# Fitting an antibody Fv to a helical patch on a HicB-like antitoxin

A phenylalanine near the end of a helix marks this site on the target, a HicB-like antitoxin domain-containing protein. Several side chains of the antibody's CDR-H2 gather around its ring, while other loops meet the polar and acidic residues nearby. All structures and binding outcomes here come from computation, not experiment.

Target sequence: MRSIKIVVEKHPEGYTAYPLGIQGVVVGEGDTYEEALNDVRSAIQFHIETFGIGVLESEILEAFVAEASI

Starting Fv: VH: QITLKESGPTLVKPTQTLTLTCTFSGFSLSTTYEAVSWIRQPPGKALEWLASINDHGYKANNPSLKSRLTVTKDTSKNQVVLTMTNMDPVDTATYYCARISQDKNSTTREDVWGQGTLVTVSS VL: DIQMTQSPSSLSTSVGDRVTITCRASQGISNYLAWYQQKPGKAPKLLIYAASTLHSGVASRFSGSGSGTDFTFTISSLQPEDVATYFCQQNYDTSPTFGQGTKLEIK

Structure prediction before any mutation:
């Protein structure tokens, strides 16, 4: 069983979360970090069960956050 | 009460484009964990999945028909539209739309179906 | 494309009998399998999903089992209203496919 990397973003209106390496738009939301994480897990499960395991892309070994001026 | 209903032409000529509309009530594609599928069944034959679209607009089409199929939704009207190009007599079938949703945090399959509409492709 | 092969293609049995229908996938599909009932002229009705989970409102005489490639659908005691065609569906890959069906009749 491979793990799925999830990004959780804090915004003024709450938290949003999304997986890396899954085809399509899959988003979870919540008033807390834990709520958003739980919601996105459910959304990932629904997406896979609806459209099949083939929506999983190649495994991401590591992910980095970088800042760039533009 | 959840209902779905297919509407559109019942007779098309070869090479024409078929447009079918699924109008549903009792659920919305603006709420999470909802999807609609199109499935057809030629007379006396097995069911064949055509396309699905979910609440976020992610869609998948049957690869054997991929270039012929378009599925779209209009969330404000509770509608999903299937377009199928270059119709042929072998495409004669009953066309269904159906809902996929969650049942206590488990995703079902197509659990509520429309009554179906027979589309005959004939010259 | 994952092919689903059902056995038998038809079955005739008596009220109260135990009915068993099998479905075999051309490759492993984990538990991504559903069973449907379809009566003539009607839309299919979902009975079981995730191989063994009974859909809400479905009678407890229906059950499913299996994982991987081999799946079994069972009616513990056949009732007159169970006359129908039964078929499986895999949803493992992005192209769900259906079995060809098993026609169930009462002697």
């Amino acid at each position: 069983m491979r793990s799925i990397k999830i990004v959780v973003e804090k915004h003024p209106e709450g938290y949003t979360a999304y997986p890396l390496g899954i085809q399509g738009v899959v988003v979870g939301e919540g008033d807390t970090y834990e709520e958003a994480l739980n919601d996105v897990r459910s959304a990932i499960q629904f997406h896979i069960e609806t459209f099949g395991i083939g929506v999983l892309e190649s495994e991401i070994l590591e992910a980095f956050v970088a800042e760039a001026s533009i | 009460q959840i209902t779905l209903k297919e509407s559109g032409p019942t007779l098309v000529k070869p090479t024409q484009t078929l447009t079918l509309t699924c109008t549903f009530s009792g659920f919305s594609l603006s709420t999470t964990y909802e999807a609609v599928s199109w499935i057809r069944q030629p007379p006396g034959k097995a069911l064949e999945w055509l396309a699905s679209i979910n609440d976020h607009g992610y869609k998948a089409n049957n690869p054997s028909l991929k270039s012929r199929l378009t599925v779209t939704k209009d969330t404000s009207k509770n509608q999903v539209v299937l377009t199928m190009t270059n119709m042929d007599p072998v495409d004669t079938a009953t066309y269904y739309c159906a809902r996929i949703s969650q049942d206590k945090n488990s995703t079902t399959r197509e659990d509520v179906w429309g009554q179906g509409t027979l589309v005959t492709v004939s010259s | 494309d994952i092919q689903m092969t059902q056995s038998p293609s038809s079955l005739s049995t008596s009220v109260g009998d135990r009915v068993t229908i099998t479905c075999r996938a051309s490759q492993g599909i984990s538990n991504y399998l559903a069973w449907y009932q379809q009566k003539p002229g009607k839309a299919p009705k979902l009975l079981i999903y995730a191989a063994s989970t009974l859909h809400s409102g479905v009678a407890s005489r229906f059950s499913g089992s299996g994982s991987g490639t081999d799946f079994t659908f069972t009616i513990s005691s056949l009732q007159p209203e169970d006359v129908a065609t039964y078929f499986c569906q895999q949803n493992y890959d992005t192209s769900p496919t259906f079995g060809q069906g098993t026609k169930l009749e009462i002697k």

That phenylalanine is target Phe51. Numbering runs sequentially along each chain, without an antibody scheme. Binder residues carry VH or VL, and all others belong to the target. Each round edits the running best, initially the starting Fv.

## Around target Thr50 and Phe51

Round 1 puts serine in place of VH Arg109, which hydrogen-bonds to the backbone of Glu49 and Thr50. The variant is predicted to bind more weakly. No reliable pose emerges, but serine is probably too short to reach that backbone.

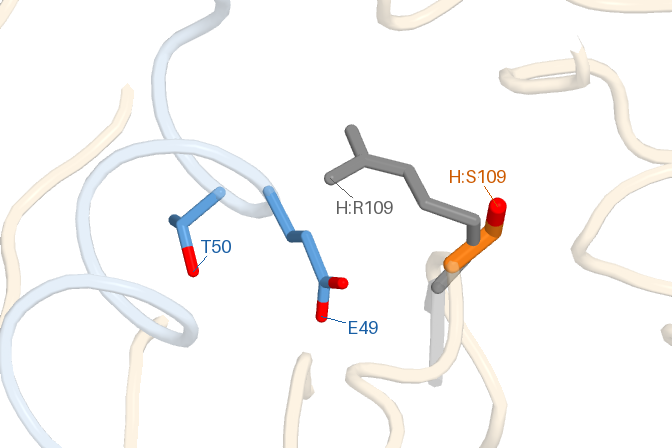
Serine (orange) in place of VH Arg109 (gray), with target Glu49 and Thr50 (blue). Here and below, any dashes link polar atoms that lie close in one sampled model; a bond that most other predictions lack is treated as absent in the text.

Round 2 tries methionine in place of VH Tyr58, which hydrogen-bonds to Gln23 and lies against Gln23, Gly24, His47, Phe51 and Val55. It comes out behind in the prediction. Its placement is uncertain, though methionine has neither a ring nor a hydroxyl to offer this patch.

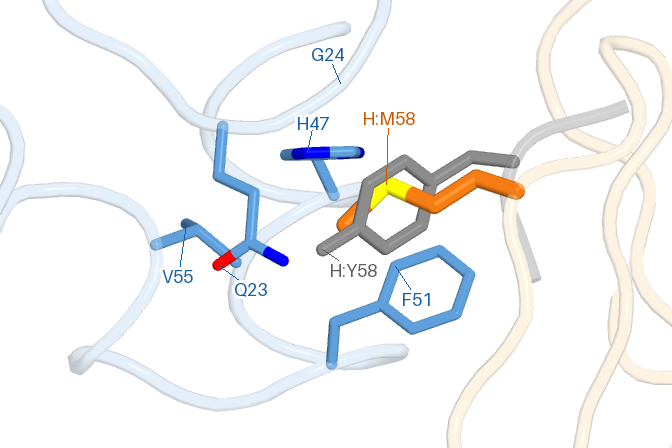
Methionine in place of VH Tyr58, with target Gln23, Gly24, His47, Phe51 and Val55.

Round 3 has leucine in place of VH Ile100, which rests on Phe46 and Thr50. The result is inferior by the score. Without a trustworthy pose, one can only suspect that shape matters, since the two side chains differ just in branching.

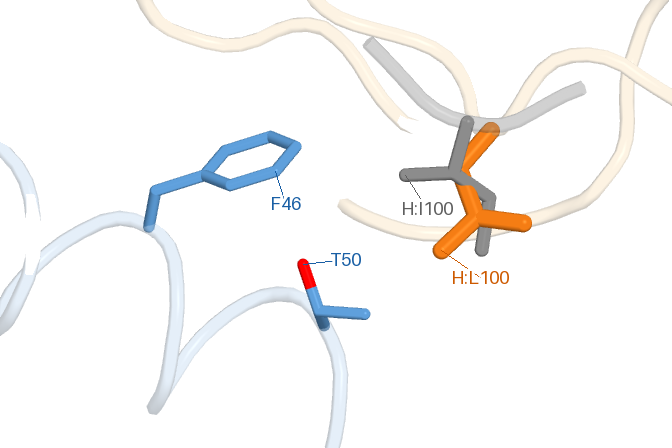
Leucine in place of VH Ile100, with target Phe46 and Thr50.

Round 4 puts glycine in place of VL Asp93, a CDR-L3 residue that grazes Phe51 and Gly52. The edit is expected to enhance affinity and is carried forward. Glycine makes the same faint contact, and VL Thr94 leaves Gly54, so the contacts do not explain the gain. Removing a charge or freeing the backbone might.

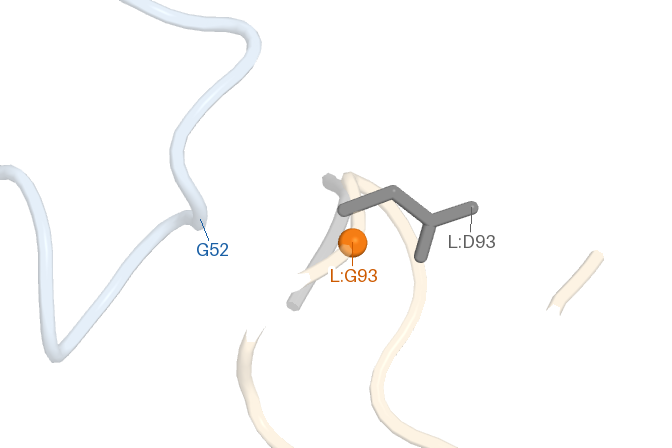
Glycine in place of VL Asp93, beside target Gly52.

## The helix face around target Phe46

Round 5 tests tyrosine in place of VH Ile100, now leaning on Phe46 alone. Predicted binding is weaker. Tyrosine only brushes Phe46, and although VL Asn91 settles against Glu49, VH Thr107 loses its Phe46 contact and its hydrogen bonds to Glu49. The bulky ring may displace CDR-H3.

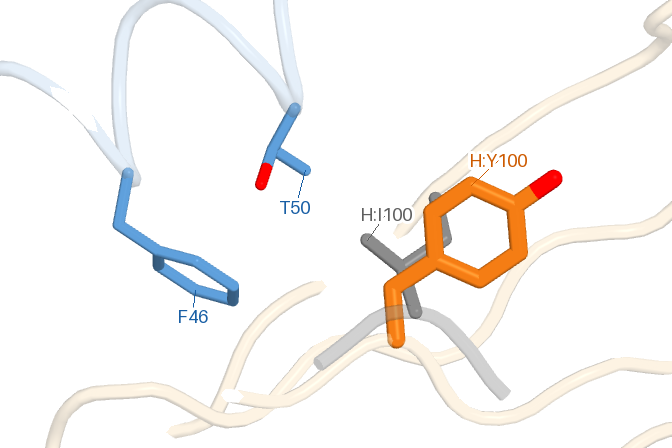
Tyrosine in place of VH Ile100, with target Phe46 and Thr50.

Round 6 puts arginine in place of VH Tyr33 in CDR-H1, which hydrogen-bonds to Asp39 and covers Ser42, Ala43 and Phe46. This design is predicted to bind more tightly and becomes the running best. Arginine forms a salt bridge with Asp39 and stays against Ala43 and Phe46, while both it and VH Gln102 gain hydrogen bonds to Ser42. It likely helps by adding a complementary charge on a stem long enough to preserve packing.

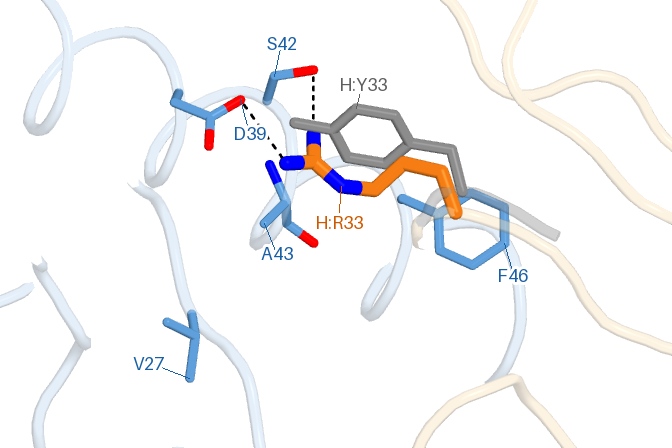
Arginine in place of VH Tyr33, with target Asp39, Ser42, Ala43 and Phe46.

Round 7 has leucine in place of VH Asp55, which hardly reaches Phe46. The variant comes out far behind in the prediction. Leucine finds no stable target contact, VH Ala60 parts from Phe51, and VH Thr107 loses its backbone hydrogen bond to Glu49. The aspartate may support the CDR-H2 turn, as aspartates often do.

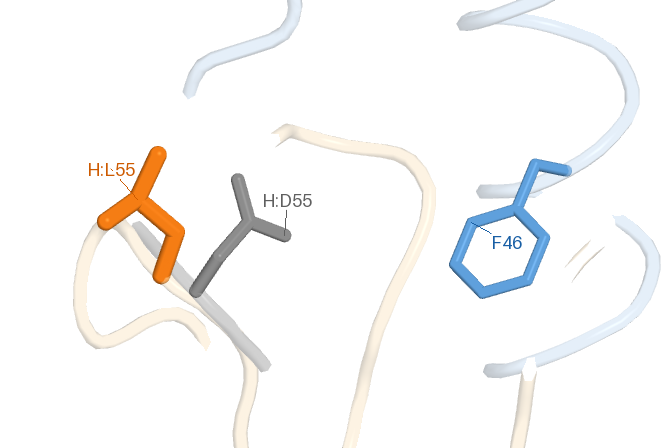
Leucine in place of VH Asp55, with target Phe46.

Round 8 tries lysine in place of VH Gln102, which hydrogen-bonds to the side chain and backbone of Ser42 and touches Phe46. Predicted affinity is about level, so glutamine stays. Lysine lies along Ser42, Gln45 and Phe46 and hydrogen-bonds to Gln45 instead, apparently an even trade.

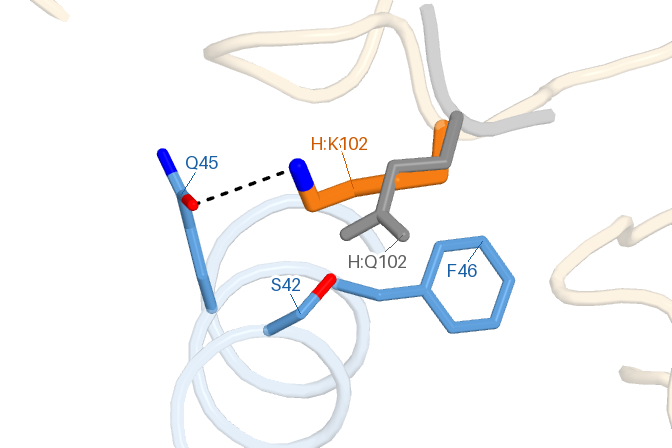
Lysine in place of VH Gln102, with target Ser42, Gln45 and Phe46.

Round 9 puts glutamate in place of VH Ile100, which by now only skims Phe46 and Thr50. The edit is expected to reduce affinity. Glutamate presses against Phe46, but VH Thr107 again loses its Phe46 packing and Glu49 hydrogen bonds. Isoleucine's role may be to hold the loop in shape.

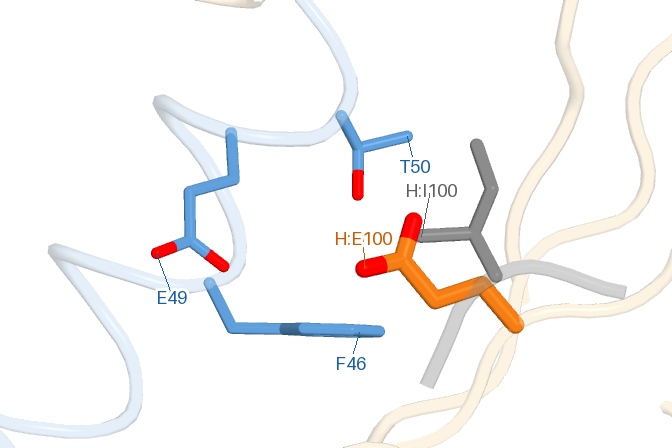
Glutamate in place of VH Ile100, with target Phe46, Glu49 and Thr50.

Round 10 combines valine in place of VH Glu34, aspartate in place of VH Asn54 and arginine in place of VH Gln102. The glutamate grazes Phe46, the asparagine rests on Phe51, and the glutamine bonds to Ser42 and touches Phe46. The combination is superior by the score, and all three edits are kept.

The valine and aspartate repeat their predecessors' contacts. Arginine keeps the Ser42 hydrogen bonds, stretches along Ser42, Gln45 and Phe46, and adds a hydrogen bond to Gln45 and a salt bridge with Glu49. Its guanidinium group may link partners that lysine could not, but no variant isolates its contribution.

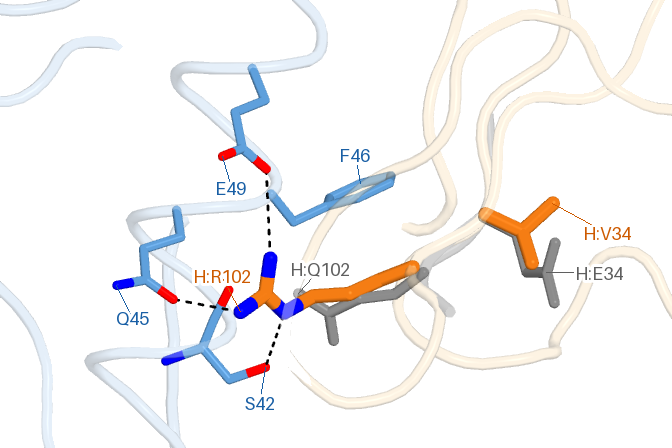
Arginine in place of VH Gln102 and valine in place of VH Glu34, with target Ser42, Gln45, Phe46 and Glu49.

## CDR-H2 and the target loop at Gln23

Round 11 puts tyrosine in place of VH Arg33, serine in place of VH Asp54 and leucine in place of VH Tyr58. The outgoing residues contact, respectively, the helix around Asp39, the Phe51 ring, and the patch between Gln23 and Phe51. Binding is predicted to be much weaker.

Tyrosine hydrogen-bonds to Asp39 without a salt bridge, serine still meets Phe51, and leucine retains only packing against Gln23 and Phe51. VH Ala35 gains contact with Thr50, but VH Arg102 and VH Thr107 lose some of their hold. Rounds 2 and 6 suggest that losing the arginine and losing the ring both contribute.

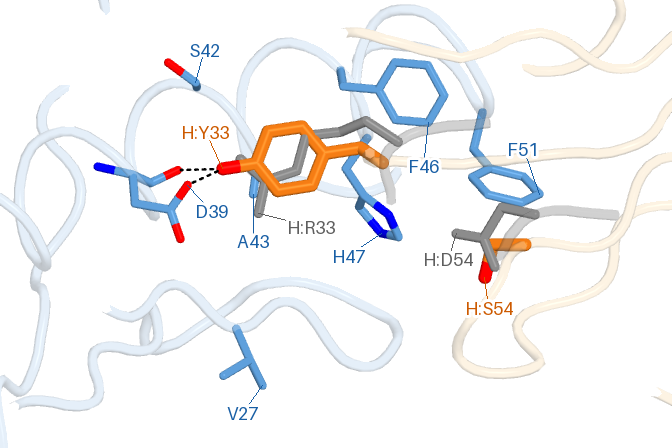
Tyrosine in place of VH Arg33 and serine in place of VH Asp54, with target Asp39, Ser42, Phe46 and Phe51.

Round 12 brings tryptophan in place of VH Ser52, valine in place of VH Tyr58 and phenylalanine in place of VH Arg102. The serine just brushes Phe51, the tyrosine spans its broad patch, and the arginine links Ser42, Gln45 and Glu49. This design is far inferior by the score.

Tryptophan covers Thr50 and Phe51, valine touches Val25 and Phe51, and phenylalanine keeps arginine's packing without its polar bonds. VH Asn105 gains a backbone hydrogen bond to Gln45, while VL Tyr32 leaves Ile48. The new hydrophobic contact seemingly cannot repay the losses, though no single edit can be blamed.

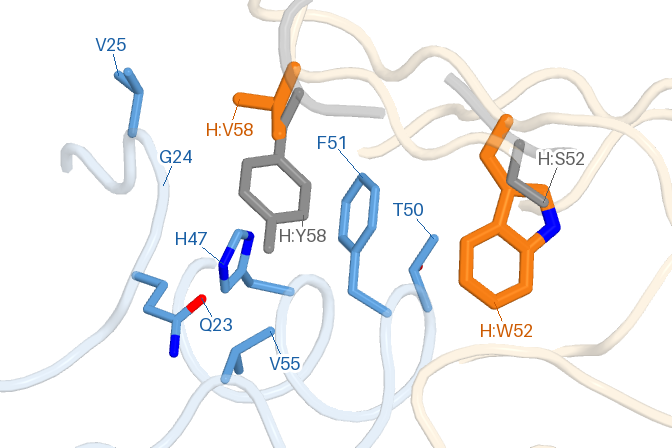
Valine in place of VH Tyr58 and tryptophan in place of VH Ser52, with target Gln23, Val25, Thr50 and Phe51.

Round 13 tests glutamine in place of VH Tyr58, still bonded to Gln23 and spread across the same patch. Expected affinity falls. Glutamine hydrogen-bonds to the Val25 backbone and touches Gly24, Val25 and Phe51, but gives up Gln23, His47 and Val55. Tyrosine's combination of a flat ring and a polar tip appears to suit this surface better.

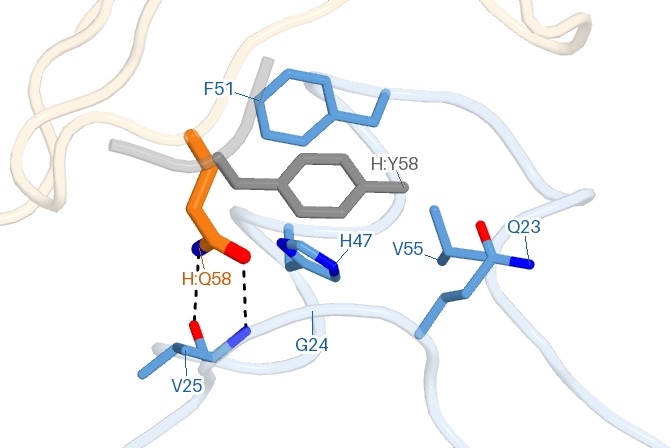
Glutamine in place of VH Tyr58, with target Gln23, Gly24, Val25, His47, Phe51 and Val55.

## Target Asp39, Glu49 and the Ile53 edge

Round 14 puts serine in place of VH Arg33, glycine in place of VH Ala60 and alanine in place of VH Thr107. The arginine pairs with Asp39, the original alanine touches Phe51, and the threonine holds Phe46 and Glu49. The set comes out behind in the prediction.

Serine reaches only Phe46, while the glycine and new alanine scarcely meet Phe51 and Glu49, respectively. VH Arg102 gives up its bonds to Gln45 and Glu49 for contacts with Asp39 and Ala43, and VH Ile100 settles on Phe46. This rearrangement apparently fails to offset the shortened side chains, whose separate costs are unknown.

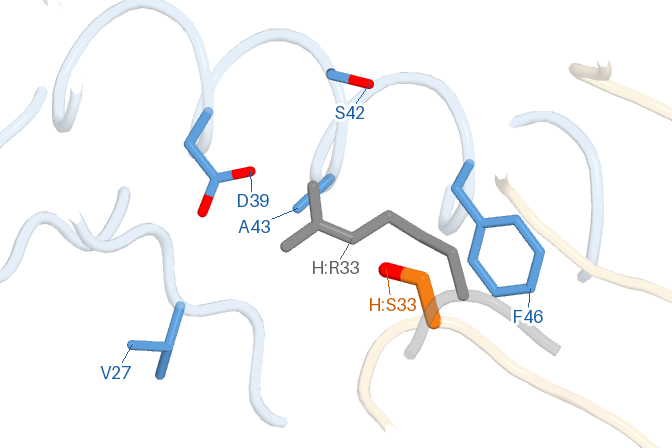
Serine in place of VH Arg33, with target Asp39, Ser42, Ala43 and Phe46.

Round 15 has glutamate in place of VL Tyr92, which lies against Ile53 and shares a backbone-to-backbone hydrogen bond with it. The edit is expected to reduce affinity sharply. The backbone bond survives, but the packing disappears, as does the bond from VH Arg33 to Ser42. A carboxylate is probably poor cover for hydrophobic Ile53.

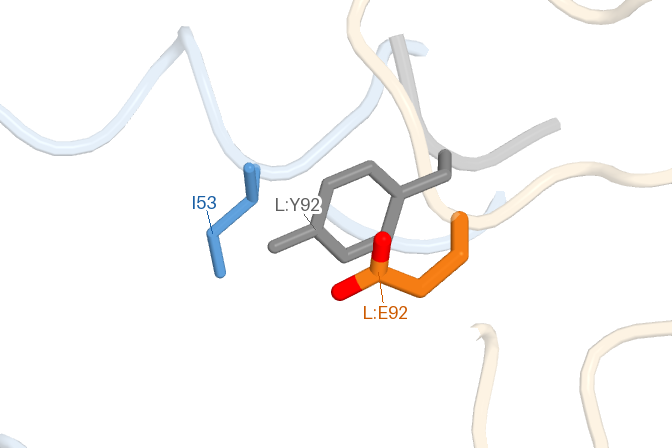
Glutamate in place of VL Tyr92, with target Ile53.

Round 16 tries aspartate in place of VH Arg33, which bonds to Asp39 and Ser42 and rests on Ala43 and Phe46. The variant is predicted to bind more weakly. Only the Phe46 contact remains, likely because aspartate is short and carries the same charge as Asp39.

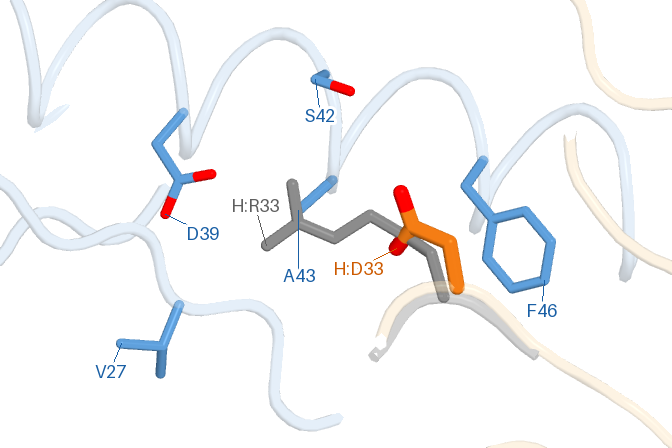
Aspartate in place of VH Arg33, with target Asp39, Ser42, Ala43 and Phe46.

Round 17 puts tyrosine in place of VH Ser106, which grazes Glu49. The score is essentially unchanged, and serine stays. Tyrosine's contact is just as faint, suggesting that this side chain lies mostly outside the interface.

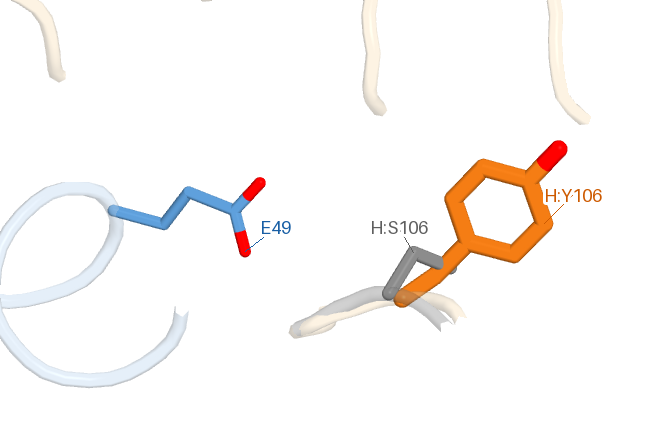
Tyrosine in place of VH Ser106, with target Glu49.

## The whole interface

The best design overall comes from round 10 and carries VH Arg33, VH Val34, VH Asp54, VH Arg102 and VL Gly93. It comes out far ahead of the start in the prediction, with moderate confidence in its modelled interface.

Final Fv: VH: QITLKESGPTLVKPTQTLTLTCTFSGFSLSTTRVAVSWIRQPPGKALEWLASIDDHGYKANNPSLKSRLTVTKDTSKNQVVLTMTNMDPVDTATYYCARISRDKNSTTREDVWGQGTLVTVSS VL: DIQMTQSPSSLSTSVGDRVTITCRASQGISNYLAWYQQKPGKAPKLLIYAASTLHSGVASRFSGSGSGTDFTFTISSLQPEDVATYFCQQNYGTSPTFGQGTKLEIK

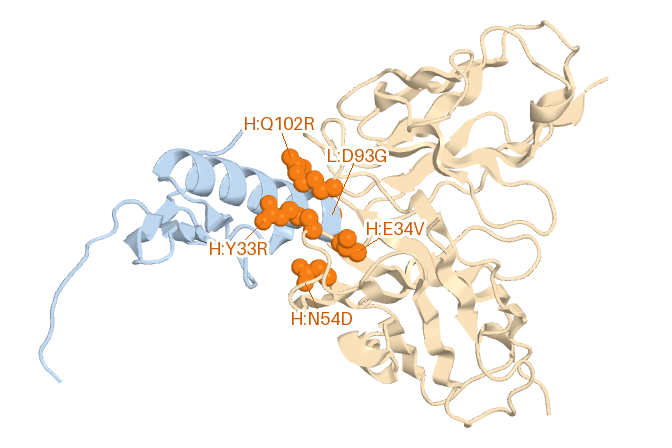
The final complex, with the target pale blue, the binder pale orange and side chains that differ from the start as orange spheres.

Along the target's acidic helix, the predictions favor long, positively charged side chains that also pack. The clearest case is VH Arg33 opposite Asp39. VH Arg102 opposite Gln45 and Glu49 fits the pattern, although it arrives with other edits and lysine there brings no gain. VH Arg109, which reaches the Glu49 backbone, is favored over serine.

On the flanks they favor tyrosines, with VH Tyr58 between Gln23 and Phe51 and VL Tyr92 against Ile53. Compact residues complete the modelled fit, including VH Ala60 on Phe51 and VH Thr107 on Phe46 and Glu49.

The predictions argue against acids in place of VH Arg33, VH Ile100 or VL Tyr92, and against giving up the ring of VH Tyr58. They also warn against treating light contact as freedom to edit. VH Ser106 tolerates tyrosine, but VH Asp55, VH Ile100 and VL Gly93 are each favored over the alternatives compared, perhaps because they shape the loops that meet the target.